User: The target is an SDR family oxidoreductase from Kaistella: MVDAFYDLATENSVAVLLSSMMGHDVSPNAEYDKALMNPQESGSFETVSQFVGGSSDVMYNFAKRGVHLLTQKNANKWGHKRARIVSVSPGVIETPMALKAAEEHPERMEMIKKATPLQRNGKPEDIADVVHFLVSDKARFITGTDILVDGGVMLNIKTNKS

The starting minibinder is: SLEEVVEFVKKDLSKFSDVKVSKDEKDKNTYWISFTYKDNKFLMVISPSKDAFSGGYYYVFVLFTIDKNGKVIFIIASNYEDIIFFIAILPR

Co-folded model of the target and the binder:
């Protein structure tokens, strides 16, 4: 998909790939990372399948890791056209749908807020403002990286997985 | 299914003007949805992806627009919920 849009990219074009803080909650694995970067290679599908183990939650987390790696892989190619590619990893964002879901587990949302350095969940505007900045010329020297926008909560969560 | 996802998106986008849905002739699993919001033209591309994980497919959503200066902007997400609200924000 990203390669298909490379042909449409022009000077100053910006691609923003939406990931999740959960993509940072995945332990690095060189064979798995290679498979994510090279999906056309023989065996890549089987490698990913073995690692995921059939869990939809685990599959979601690894797909979001793949977004970070695709950003890194494509930055040089896009930079030759003077175009940028950046990923954004939102944390817990209080969208209307997320607030409705949180009514089923309000204690989990409070626990996350307490674990968040900024002591609150994000709002849709927090992510939208970051994306708006990233597509603007003010972000012209930002490419090939992921912007984690989670209020700092991943810092406190990641110790359970490392 | 892809067709169910496309129909849901088409219905949700019906509140915008000039909504048109077409299927890619070269990739039969890719749909293009164009629409207009506040004089800005948008193109949404919906395609399944197999490179994320084996056996499982998820849908990639690309929101494509061109700003008033001719800058091409792509927003790429793995679900509709993550991408839809940028339609209102990007023109600002």
């Amino acid at each position: 998909m990203v390669d298909a849009f490379y042909d449409l990219a022009t000077e100053n074009s910006v691609a923003v790939l939406l990931s999740s803080m959960m993509g940072h909650d995945v332990s690095p694995n060189a064979e798995y990372d290679k498979a994510l970067m090279n999906p056309q290679e023989s065996g890549s599908f089987e490698t990913v399948s073995q690692f995921v183990g059939g869990s939809s939650d685990v599959m979601y987390n690894f797909a979001k890791r793949g977004v970070h790696l695709l950003t890194q892989k494509n930055a040089n190619k896009w930079g030759h056209k003077r175009a940028r590619i950046v990923s954004v990893s939102p944390g817990v964002i209080e969208t209307p749908m997320a607030l409705k879901a949180a009514e089923e587990h309000p204690e989990r949302m409070e626990m996350i807020k307490k674990a968040t350095p900024l002591q609150r969940n994000g709002k849709p505007e927090d992510i939208a403002d970051v994306v708006h900045f990233l597509v603007s010329d003010k972000a012209r020297f930002i490419t090939g990286t992921d912007i984690l926008v989670d209020g700092g909560v991943m810092l406190n969560i990641k110790t359970n997985k490392s | 299914s892809l067709e169910e996802v496309v129909e849901f998106v088409k219905k949700d986008l019906s509140k915008f003007s000039d909504v048109k849905v077409s299927k890619d002739e070269k990739d039969k699993n890719t749909y293009w949805i164009s629409f207009t919001y506040k004089d800005n033209k948008f193109l949404m591309v919906i395609s399944p992806s197999k490179d994320a994980f084996s056996g499982g497919y998820y849908y990639v959503f690309v929101l494509f627009t061109i700003d008033k200066n001719g800058k091409v902007i792509f927003i790429i997400a793995s679900n509709y919920e993550d991408i839809i609200f940028f339609i209102a924000i990007l023109p600002r």

Where do they meet?

Model: The binder's fifth strand pairs with target V14 to L18, its second helix lies against target P124 to V131, and a loop reaches target F45 and A63. Every structure and binding outcome here is a computational prediction, not a measurement.

User: Could K71E with R92E weaken the interaction?

Model: Yes, it is predicted to weaken it, so the parent sequence stays. Binder K71, on the pairing strand, forms a salt bridge with target D137, and the backbone of R92, at the tail, hydrogen-bonds to target H132. The mutant has no reliable placement. Glutamate might repel D137, but the two replacements cannot be separated.

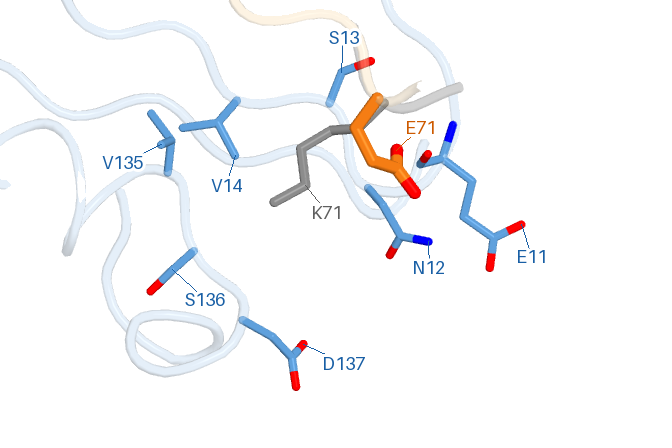
K71E near target N12, V135 and D137, with the old side chain gray, the new orange and target residues blue. The close-ups each come from a single predicted structure, whose polar contacts are dashed; the discussion ignores those that don't recur across predictions.

User: Could R92F alone boost binding?

Model: No, predicted binding falls, and it is dropped. Again no dependable complex emerges. Phenylalanine could make the same backbone bond to target H132, so the contacts leave this unexplained.

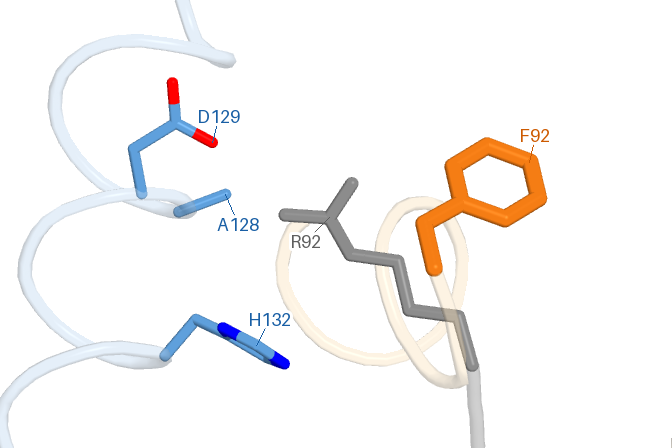
R92F near target A128, D129 and H132.

User: With I89R, would the complex be more or less stable?

Model: More stable, as modelled, making this the parent sequence. In the second helix, I89 touches only target A128. The binder shifts, and arginine also reaches target E125, while its backbone bonds to H132. A long, positive side chain plausibly suits this acidic patch.

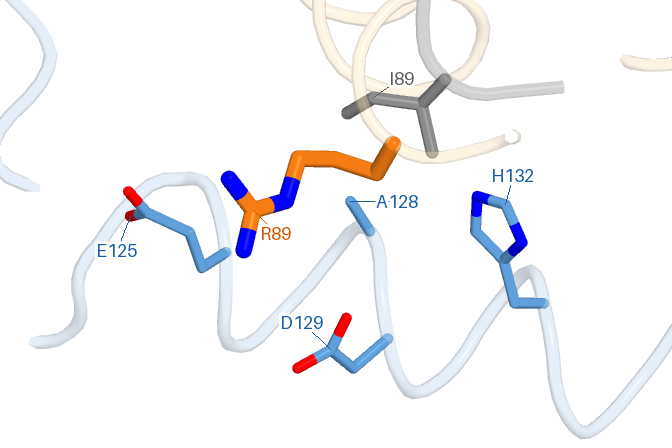
I89R near target E125, A128, D129 and H132.

User: Do I75Y and R89H make it a weaker binder?

Model: Yes, weaker by prediction, so neither is kept. Strand residue I75 rests on target V16, and R89 on target E125 and A128; the mutant's position is uncertain. Tyrosine may crowd the strand, or the shorter, mostly neutral histidine may serve the acidic patch poorly.

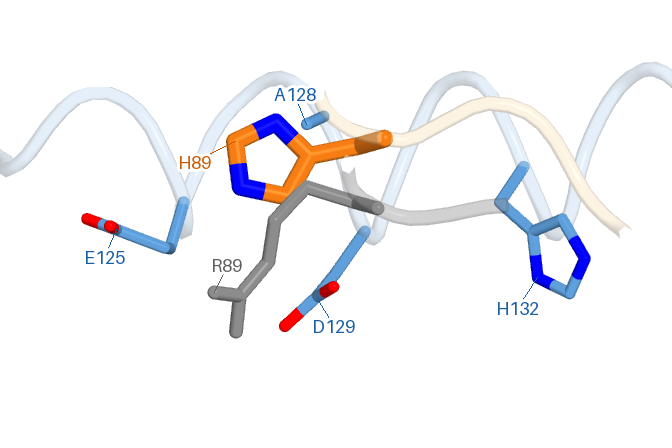
R89H near target E125, A128, D129 and H132.

User: Could A52P with V72K weaken the interaction?

Model: Unlikely; the pair is predicted to strengthen it and joins the parent sequence. Proline keeps alanine's contact with target P39 and may stiffen the loop. K72 preserves valine's strand pairing with target V14 and adds a hydrogen bond to the backbone of target L8. Either could be responsible.

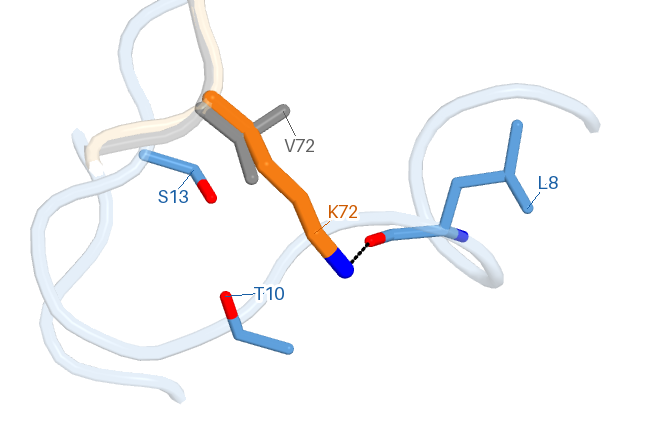
V72K near target L8, T10 and S13.

User: Could K71R with A77S boost binding?

Model: Yes, binding is expected to rise, and both carry forward. Arginine retains the salt bridge to target D137, bonds to the backbone of N12 where lysine bonded to that of V135, and adds contact with V14. On the same strand, S77 touches target L18 as alanine did. Arginine's broader reach may help, though it is not tested alone.

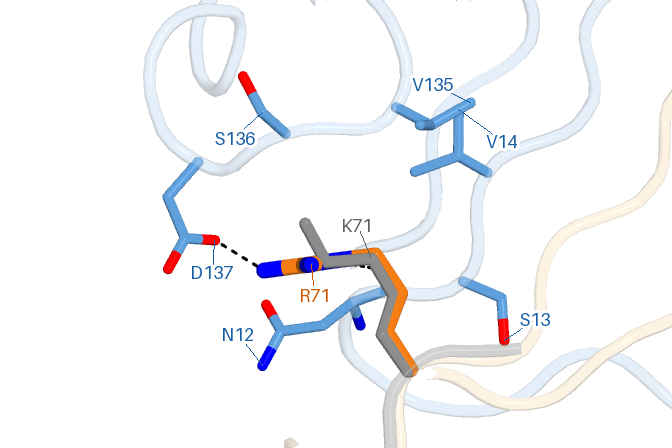
K71R near target N12, V14, V135 and D137.

User: Would R71F with L90F make the complex more or less stable?

Model: Much less stable in the prediction, so the parent sequence stands. F71 gives up the salt bridge with target D137, contacting L8 and S13 instead. Just past the second helix, F90 touches target H132 as leucine did. Binder K72 and S78 also lose hydrogen bonds, so weakened polar anchoring is a plausible cause.

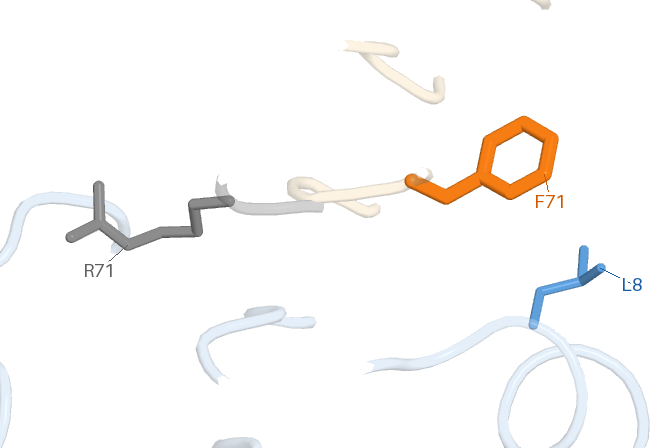
R71F near target L8, with the old binder laid onto the new pose.

User: Can you tell me whether S1G with E81D makes a weaker binder?

Model: Not weaker; predicted stronger, in fact, and both are kept. Binder position 1 has no lasting target contact either way. In the second helix, E81 bonds to target T95 and lies against M97, whereas the shorter aspartate only grazes M97. These contacts do not account for the gain.

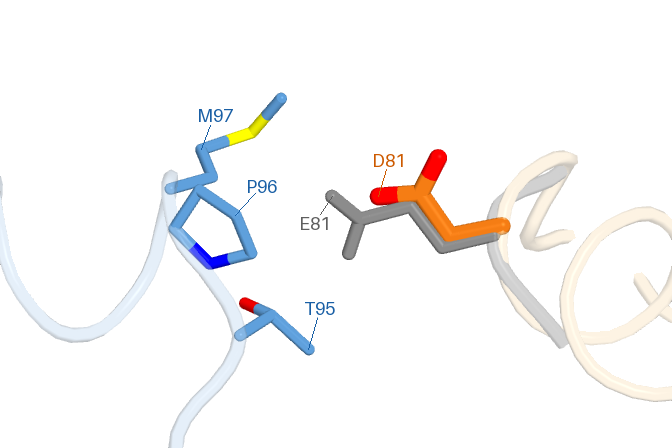
E81D near target T95, P96 and M97.

User: Could F86L weaken the interaction?

Model: Unlikely; it is predicted to stay similar, and the parent sequence keeps F86. This helix residue sits against target V131 and H132, with a backbone bond to H132. Leucine trades H132 for A128, while binder R89 gains a salt bridge with target E125. An aromatic ring seems dispensable here.

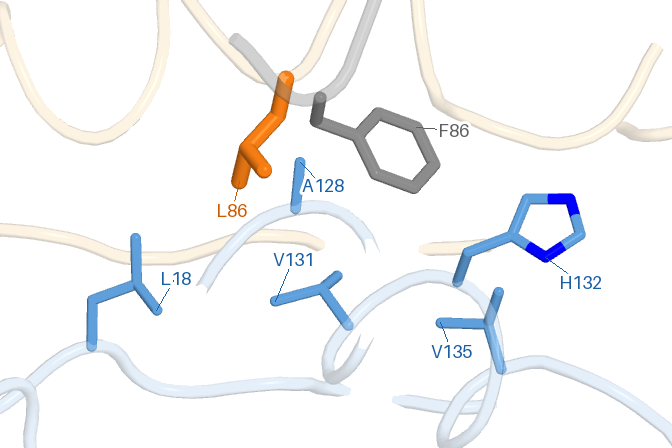
F86L near target A128, V131 and H132.

User: Could R71F with I75E boost binding?

Model: No, computed binding drops sharply, and both are discarded. R71 engages target N12, V135 and D137, and I75 covers target V16, but the mutant finds no convincing placement. Removing a salt bridge and putting a charge against valine could each hurt.

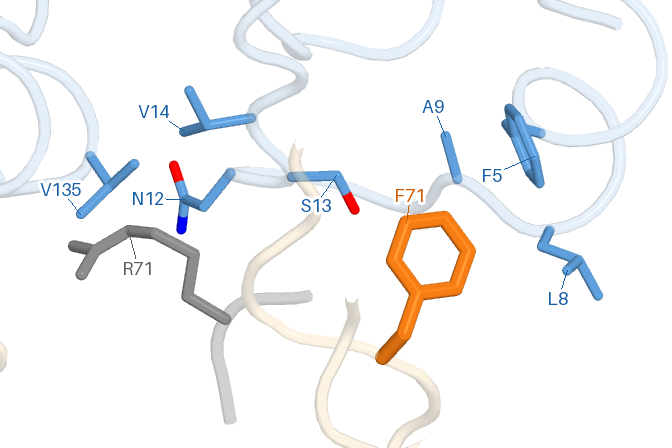
R71F near target N12, V14 and V135, with the mutant laid onto the earlier design's pose.

User: With F74Q and F86L, is the complex more or less stable?

Model: Far less stable, as predicted, so neither stays. Strand residue F74 nestles among target F5, L8, A15 and W78. Glutamine keeps the strand pairing and bonds to F5's backbone, but loses L8 and W78. L86 again touches target A128 and V131. Since F86L alone changes little, the polar residue in this hydrophobic pocket is the likely cause.

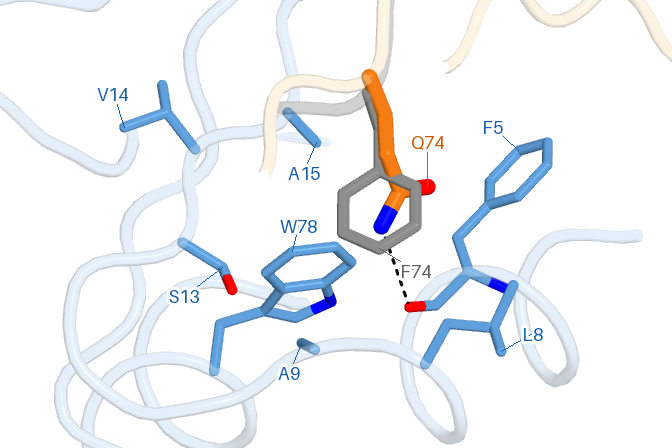
F74Q near target F5, L8, A15 and W78.

User: Does F74H alone make a weaker binder?

Model: Yes, a much weaker one by prediction, and it is set aside. Histidine loses phenylalanine's pocket contacts and strand pairing, merely brushing target S13 and V14. A smaller, polar ring apparently cannot substitute.

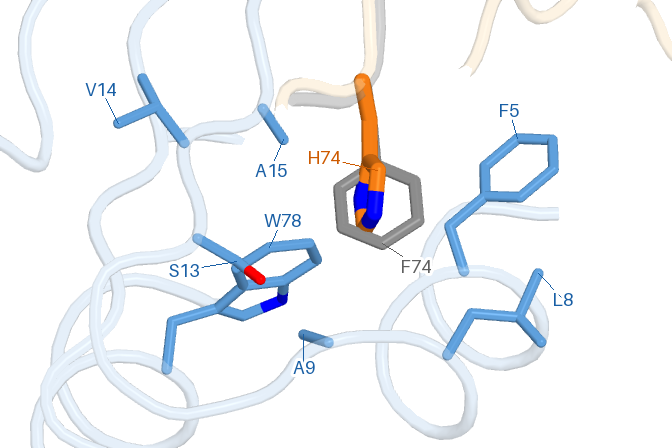
F74H near target F5, L8, S13, V14 and W78.

User: Could V9A with S54L weaken the interaction?

Model: Unlikely; modelled binding strengthens, and both enter the parent sequence. Position 9, in the binder's first helix, makes no consistent target contact before or after. In the loop, S54 skims target M59, whereas leucine settles against A63, and nearby binder K50 gains a backbone bond to target Q40. Added hydrophobic contact may help, though V9A could contribute indirectly.

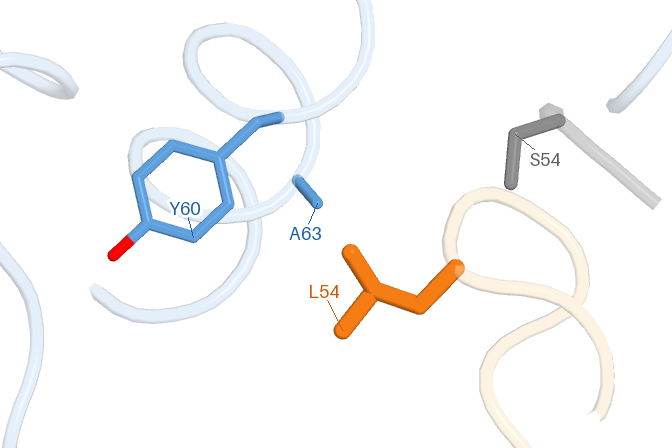
S54L near target Y60 and A63, with the old binder laid onto the new pose.

User: Could I76F with F86I boost binding?

Model: No, expected binding falls steeply, so the parent sequence is unchanged. F76 keeps isoleucine's strand pairing and contact with target L17, adding M1 and F5. I86 leaves target H132 for L18 and A128, retaining V131. Binder D82 and F85 lose target L18 and T95, respectively. Extra bulk on the strand may displace the helix, but the contacts do not settle it.

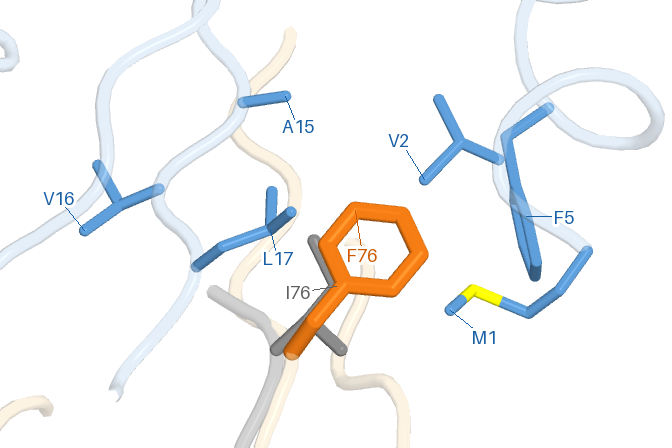
I76F near target M1, F5 and L17.

User: Would S78D with F86I make the complex more or less stable?

Model: About equally stable in the model, and neither is adopted. Just past the strand, D78 turns serine's hydrogen bond with target K64 into a salt bridge. I86 touches target A128 and V131 and keeps the backbone bond to H132. Its apparent tolerance here points toward I76F as the previous mutant's problem.

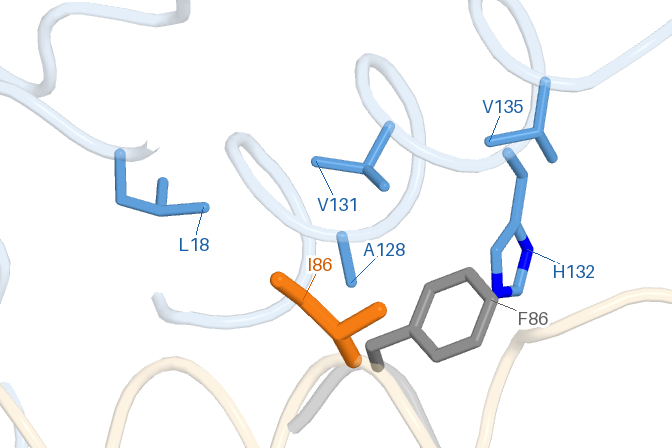
F86I near target A128, V131 and H132.

User: Which design is best overall?

Model: The one carrying S1G, V9A, A52P, S54L, K71R, V72K, A77S, E81D and I89R, predicted with a confident interface and far better binding than the start: GLEEVVEFAKKDLSKFSDVKVSKDEKDKNTYWISFTYKDNKFLMVISPSKDPFLGGYYYVFVLFTIDKNGRKIFIISSNYDDIIFFIARLPR

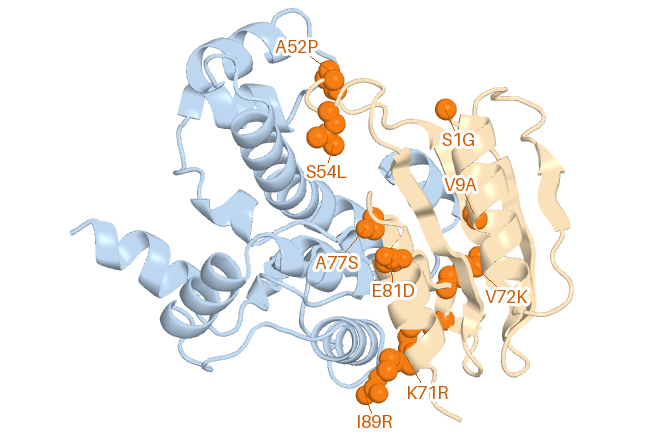
The final complex, target pale blue and binder pale orange, with side chains that differ from the start as orange spheres.

User: What does this target want from a binder?

Model: The predictions favor a strand paired with target V14 to L18, with binder F74 filling the hydrophobic pocket. They favor arginine at binder 71, beside target D137, and at 89, which finally forms a salt bridge with target D129. The best design also has K72 bonding to target L8 and a hydrophobic loop, P52, F53 and L54, covering target P39, F45 and A63. Binder 86 appears to accept several hydrophobic side chains, and 78 serine or aspartate.

They disfavor polar residues at binder 74 and phenylalanine at 92. On evidence from paired replacements only, they also argue against losing the positive charge at 71 or 89, tyrosine or glutamate at 75, and phenylalanine at 76.